Q: The target is a ribonuclease P protein component from a Bacillota bacterium, with this sequence: MKGYETLKKNWEFKETFSKGRSFFNKYFVLYVRPLSTKKGQLKVAFCVGKKLGCAVRRNKIKRQMRHAFLSFENQVKREVAVIVIARGKVEEIDFSLICASLRDLCVKAKLINA

The starting binder is a nanobody: QVQLQESGGGLVQAGGSLRLSCKASGILVSENLMTWYRQAPGKERELVALIFGEGNARTVDSVKGRFTISRDNVQNTVYLEMNNLKPEDTAVYYCNALNLLSMDDYWGQGTQVTVSS

Folding the sequences together gives this model.
Amino acid sequence: MKGYETLKKNWEFKETFSKGRSFFNKYFVLYVRPLSTKKGQLKVAFCVGKKLGCAVRRNKIKRQMRHAFLSFENQVKREVAVIVIARGKVEEIDFSLICASLRDLCVKAKLINA
Amino acid sequence: QVQLQESGGGLVQAGGSLRLSCKASGILVSENLMTWYRQAPGKERELVALIFGEGNARTVDSVKGRFTISRDNVQNTVYLEMNNLKPEDTAVYYCNALNLLSMDDYWGQGTQVTVSS
Repeated sequence: MKGYETLKKNWEFKETFSKGRSFFNKYFVLYVRPLSTKKGQLKVAFCVGKKLGCAVRRNKIKRQMRHAFLSFENQVKREVAVIVIARGKVEEIDFSLICASLRDLCVKAKLINA
Repeated sequence: QVQLQESGGGLVQAGGSLRLSCKASGILVSENLMTWYRQAPGKERELVALIFGEGNARTVDSVKGRFTISRDNVQNTVYLEMNNLKPEDTAVYYCNALNLLSMDDYWGQGTQVTVSS
């Protein structure tokens, strides 16, 4: 069951990238920006750079990222917008490593209690 | 045509300093996520530092306090100040630009940094 909204609007992306805090590890870059509009709100987007592959491959990577995030999203702090960008060799790693890597970034960003 | 041109690499003794530059054309550094990567012989390319927006500059832990990324929007150039260099910093350093809305990304050719003991 999905407990977050998809971040969709251009201005929301611009605000999150320009004013948000960034965190990264080997596979991902994460941006997080506080939200103050609605109690309990969580907005999330998943992005894959075009050099990581064709549209089919990029959509597969996005799908894996979404599923990995869903496995722990109920632990994620609310009232934030989060954008996750796949980098490096993400297209070839298995699902369990994607989960661990995304969760690691969320811990670094203090979106999940250690 | 988008071009990223790195410069400032070279041979330096351990403990020394270098300043890498990445001059961009065909894009604005202010509108892209600018990242420095490095790749040592036989190793995977790894993220070193990134910058986007105001005050949003970050480095990996292994170079924290030694490397600083900065941006000059007028010169359309990104810098990596590298201080207290160590032999393990020896690598080809690459500049990358990623447009965060289109997800187009661009790479420079790289500049060699060699740190002798």

Where does it sit?

A: It covers the target's helix around F17, a strand surface carrying F24, V29, Y31 and I85, and a basic region around K50, K51 and R87. CDR2, CDR3 and several framework residues make the contacts. Numbering is sequential along each chain, not by an antibody scheme. However plausible, all structures and binding effects here are computed, not measured.

Q: What does F52R/L101A do to the binder?

A: F52 in CDR2 rests against the target's F17 and S18, and L101 in CDR3 against its N10 and K14. Predicted binding is greatly reduced, and the variant cannot be placed reliably. Losing two greasy side chains along one helix may explain it, though their effects cannot be separated.

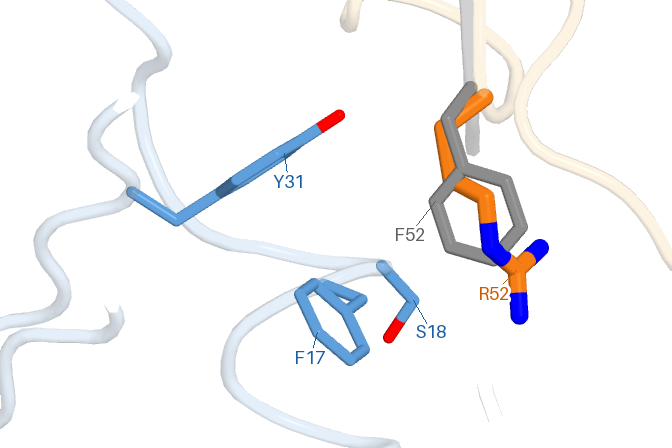
F52R near the target's F17, S18 and Y31, with the old side chain gray, the new one orange and target residues blue, as in all close-ups. In every panel, a dashed line is a polar contact in that particular model; the discussion ignores those that don't recur across predictions.

Q: And G53S, in CDR2?

A: G53 makes no lasting contact. The swap is predicted to be advantageous and gives the current lead. Serine only grazes the target's F17 and Y31, but neighbouring F52 trades F17 for S22, V29 and Y31, while the binder's E44 loses its salt bridge to the target's K26. The benefit may come from a reseated loop.

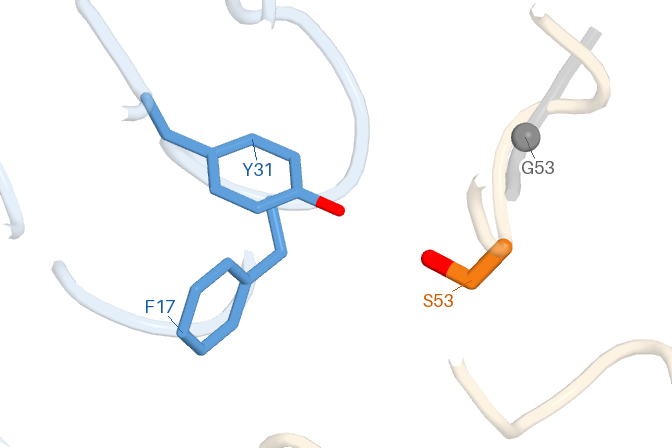
G53S near the target's F17 and Y31, with the old binder laid onto the new pose.

Q: How does M103L/D105K fare in CDR3?

A: M103 lies along the target's C47, V48, G49 and I85, with a main-chain hydrogen bond to K50. D105 touches the target's K51 and hydrogen-bonds to its backbone. The variant is expected to be a much weaker binder and has no dependable pose. Lysine may be repelled by this basic patch, and branched leucine may fit less well than methionine.

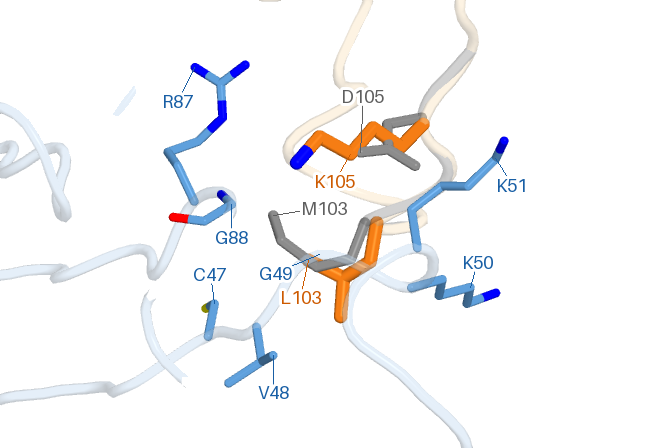
M103L/D105K laid onto the earlier pose, near the target's C47 to K51, R87 and G88.

Q: What about F52Y?

A: In the current lead, F52 contacts the target's S22, V29 and Y31. The swap is expected to reduce affinity. Tyrosine sits against F17 and S18 instead, and although the K26 salt bridge returns, CDR3 loses contacts with the target's F17, Y31 and I85. The added hydroxyl perhaps shifts the ring and disturbs its neighbours.

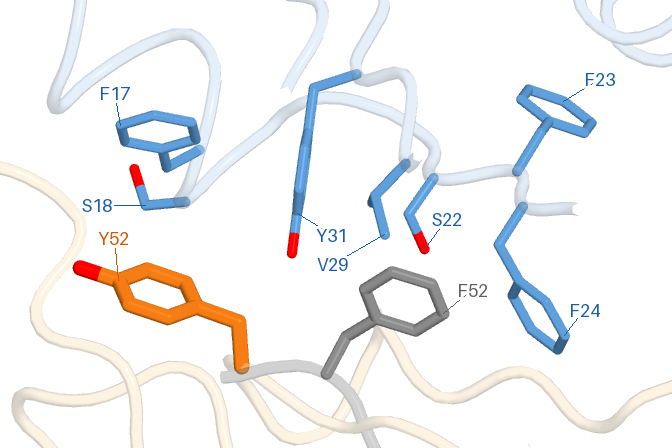
F52Y among the target's F17, S18, S22 to F24, V29 and Y31.

Q: What happens with R58F/L101S?

A: R58 hydrogen-bonds to the backbone of the target's S22 and leans on F24, while L101 covers its K14 and F17. The pair is predicted to be severely damaging, leaving the binding mode uncertain. Phenylalanine cannot make arginine's hydrogen bond and serine covers little of the helix, so either could be responsible.

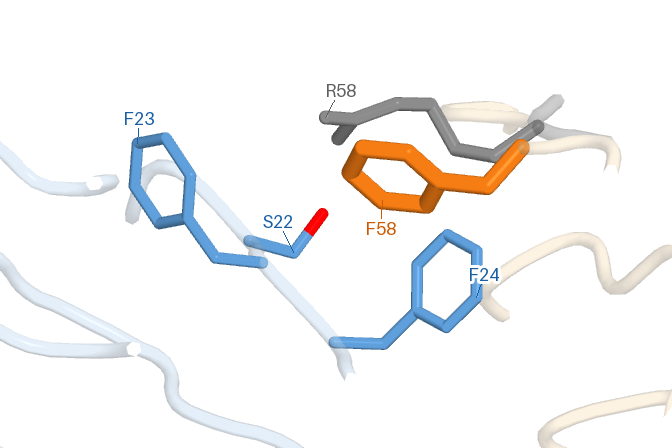
R58F laid onto the earlier pose, beside the target's S22, F23 and F24.

Q: And two asparagines in CDR3, L100N/S102N?

A: L100 nestles against the target's F17 and Y31, and the backbone of S102 bonds to its K50. This variant underperforms badly in silico, with no trustworthy placement. A polar amide is probably a poor partner for two aromatic rings, though N102 may contribute too.

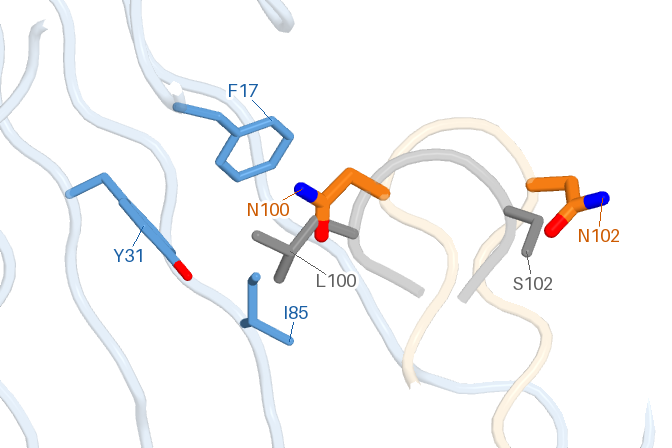
L100N/S102N near the target's F17, Y31 and I85.

Q: What comes of L33Y/E54V?

A: L33 in CDR1 just brushes the target's V29 and R87, and E54 in CDR2 hydrogen-bonds to its S22. Predicted binding falls sharply, and no convincing complex emerges. Tyrosine may crowd the strand surface, and valine's side chain cannot hydrogen-bond.

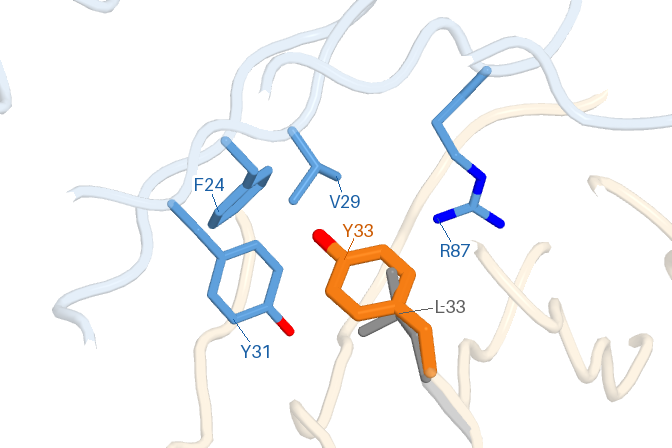
L33Y laid onto the earlier pose, near the target's F24, V29, Y31 and R87.

Q: How about the aromatics of L100Y/D104W?

A: L100 meets the target's F17 and Y31, and D104 forms a salt bridge with its K50. The swaps are expected to reduce affinity greatly, and the pose is unresolved. Tryptophan gives up the charge pairing, and both rings may be too bulky.

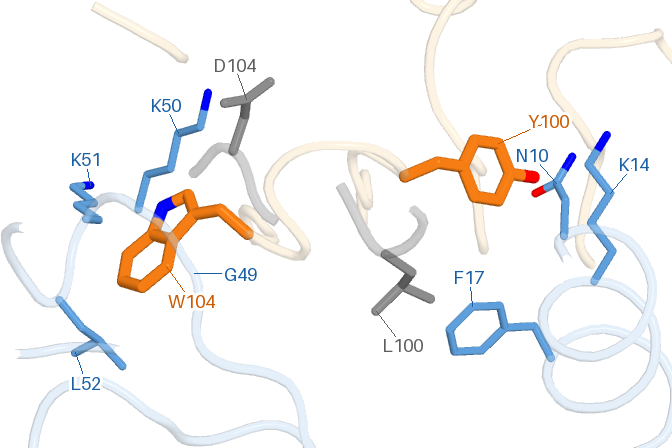
L100Y/D104W near the target's N10, K14, F17 and G49 to L52.

Q: And L100K/S102L?

A: These replace the leucine on the target's F17 and Y31 and the serine whose backbone holds K50. A far weaker binder is expected, again without a reliable pose. Burying lysine's charge against aromatics is probably costly; the part played by L102 is unclear.

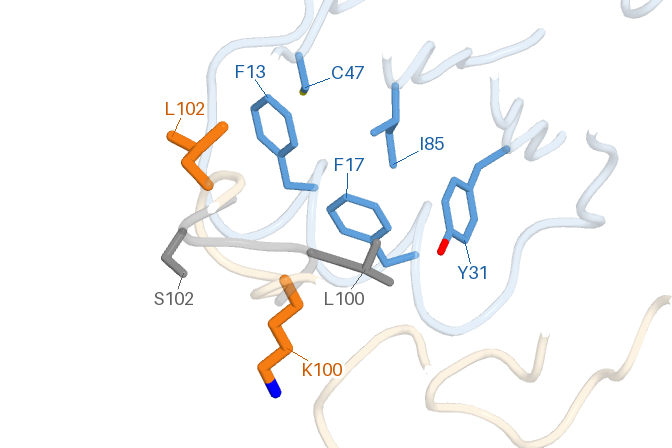
L100K/S102L near the target's F13, F17, Y31, C47 and I85.

Q: What does L33E/G55R do?

A: L33 has only glancing contact with the target's V29 and R87, and G55 in CDR2 has no steady partner. The variant outperforms in silico and becomes the current lead. E33 forms a salt bridge with the target's R87 and touches and hydrogen-bonds to Y31. R55 lies along the target's K19 and bonds to its backbone. The K26 salt bridge is back, and F52 returns to F17. Both swaps turn nearly idle positions into polar contacts, so either may supply the gain.

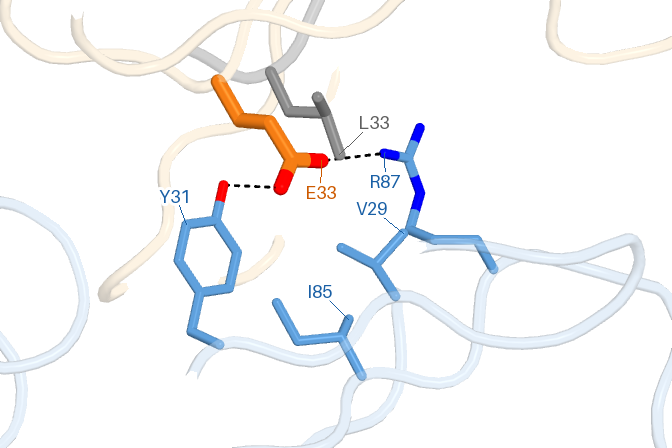
L33E near the target's V29, Y31, I85 and R87.

Q: What about M103L alone?

A: M103 still spans the target's C47, V48, G49 and I85. The swap is predicted to be damaging. Leucine keeps the main-chain bond to K50 but touches only C47 of those four, and the binder's D105 loses a salt bridge it makes with R87 in the current lead. Methionine's longer, flexible chain seems to follow this surface better.

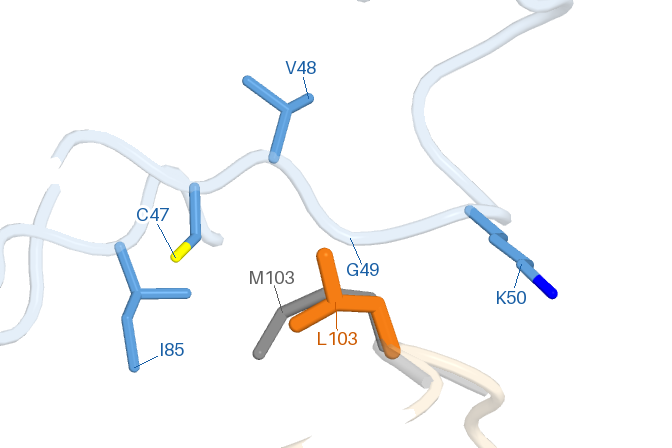
M103L beside the target's C47 to K50 and I85.

Q: And N56H/L98S?

A: N56 in CDR2 hydrogen-bonds to the target's backbone at F17 and G20 and also engages R21 and S22. L98 in CDR3 rests on the target's R87. Predicted binding is much reduced, with no credible placement. Histidine may not reproduce the compact amide's bonds, and serine would leave R87 less covered.

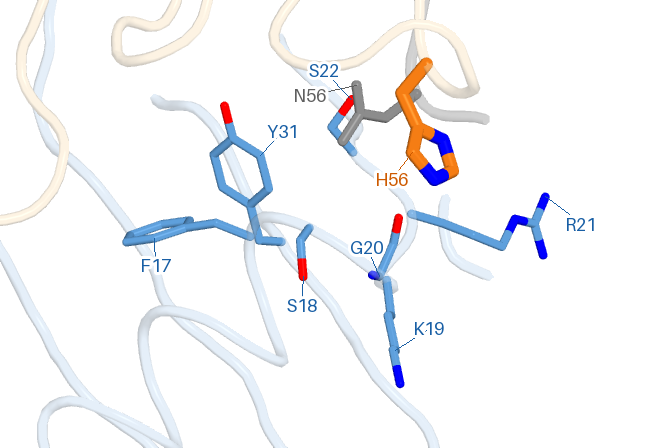
N56H near the target's F17 to S22 and Y31.

Q: How does S53G/D105E, which restores the original glycine, turn out?

A: S53 now only skims the target's S18, while D105 touches its K51 and pairs with R87. The combination is expected to enhance affinity and is carried forward as the current lead. E105 keeps the same partners, and G53 has none. N56 rearranges its hydrogen bonds, losing the one to F17, and L100 regains contact with the target's Y31. Glutamate's reach or glycine's flexibility might help, but the contacts do not settle which.

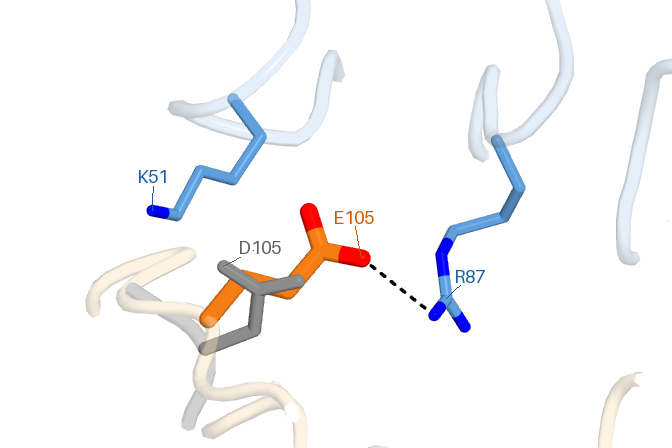
D105E beside the target's K51 and R87.

Q: What about L50I/F52W in CDR2?

A: L50 sits on the target's F24 and V29, and F52 on its F17 and Y31. The variant is expected to be a much weaker binder. Yet both positions keep their partners, and W52 adds a hydrogen bond to F17's backbone. The binder's W107 reaches K51, while R55 stops resting on K19. These contacts do not explain so large a drop; strain from the bigger ring or from isoleucine's branching is possible.

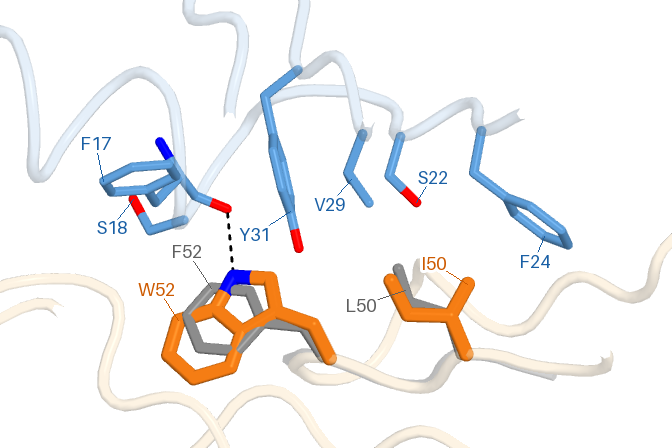
L50I/F52W near the target's F17, S18, S22, F24, V29 and Y31.

Q: And L100F by itself?

A: L100 bridges the target's F17 and Y31. The swap is predicted to be strongly damaging. Phenylalanine keeps F17 but exchanges Y31 for K14. Other contacts appear at the target's N10, K51 and I85, but R55, R58 and M103 lose their packing against K19, F24 and V48, respectively. Hydrophobicity alone seems insufficient: leucine's shape probably matters, consistent with every replacement tried here.

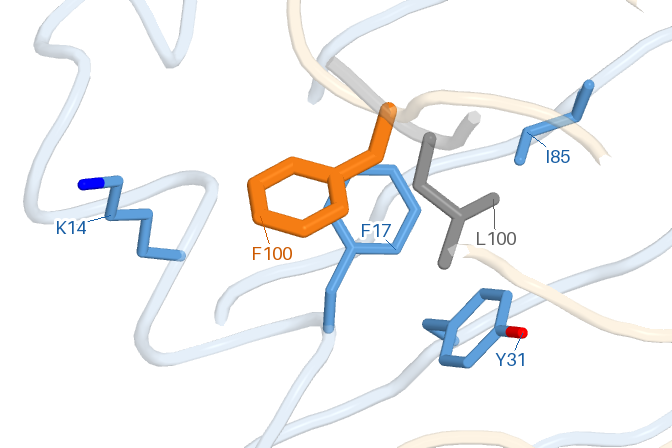
L100F near the target's K14, F17, Y31 and I85.

Q: What does E33T do?

A: E33 ties together the target's Y31 and R87. Predicted binding is drastically reduced, and the complex cannot be modelled with confidence. Threonine is uncharged and probably too short to make both links. That supports a real role for E33, although the original leucine allowed a pose without them, so threonine may also fit poorly.

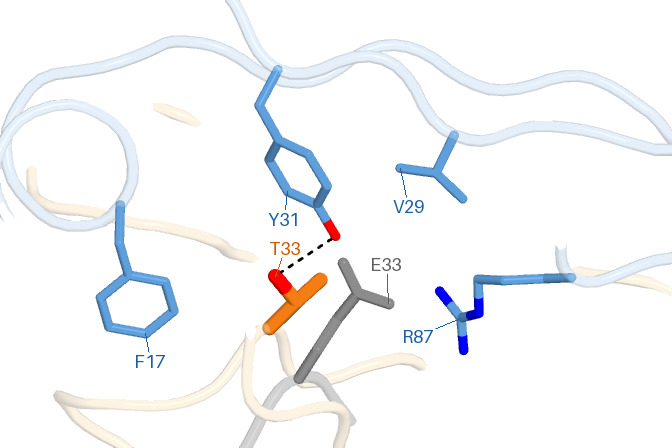
E33T near the target's F17, V29, Y31 and R87.

Q: Which design is best overall?

A: It is the one carrying L33E/G55R/D105E, with position 53 back to glycine. It is expected to be a much stronger binder than the start, and its interface is predicted with confidence. Its sequence is: QVQLQESGGGLVQAGGSLRLSCKASGILVSENEMTWYRQAPGKERELVALIFGERNARTVDSVKGRFTISRDNVQNTVYLEMNNLKPEDTAVYYCNALNLLSMDEYWGQGTQVTVSS

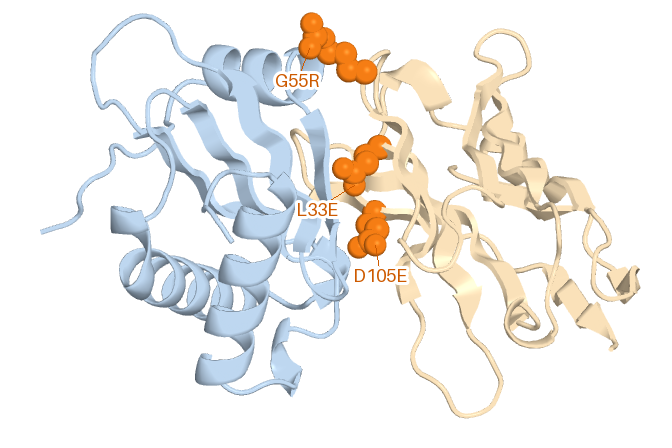
The final complex, with the target pale blue, the binder pale orange and the side chains that differ from the start as orange spheres.

Q: So what does this target want from a binder?

A: The predictions favor a closely fitted hydrophobic centre. The binder's F52 and L100 cover the target's F17 and Y31, L101 covers K14 and F17, and L47, L50 and V60 gather around F24. Flexible M103 follows C47 to G49 and I85.

Around that centre, they favor acids facing the target's basic residues: E33 and E105 at R87, D104 at K50, and E44 at K26. The binder's R55, N56 and R58 supply hydrogen bonds to the target's backbone from K19 to S22.

Single swaps argue against tyrosine at binder position 52, phenylalanine at 100, leucine at 103 and threonine at 33. Paired swaps suggest, less firmly, avoiding polar residues at 100 and 101 and the loss of negative charge at 104 or 105. The predicted gains come from filling underused positions and keeping charges matched while leaving the hydrophobic side chains intact.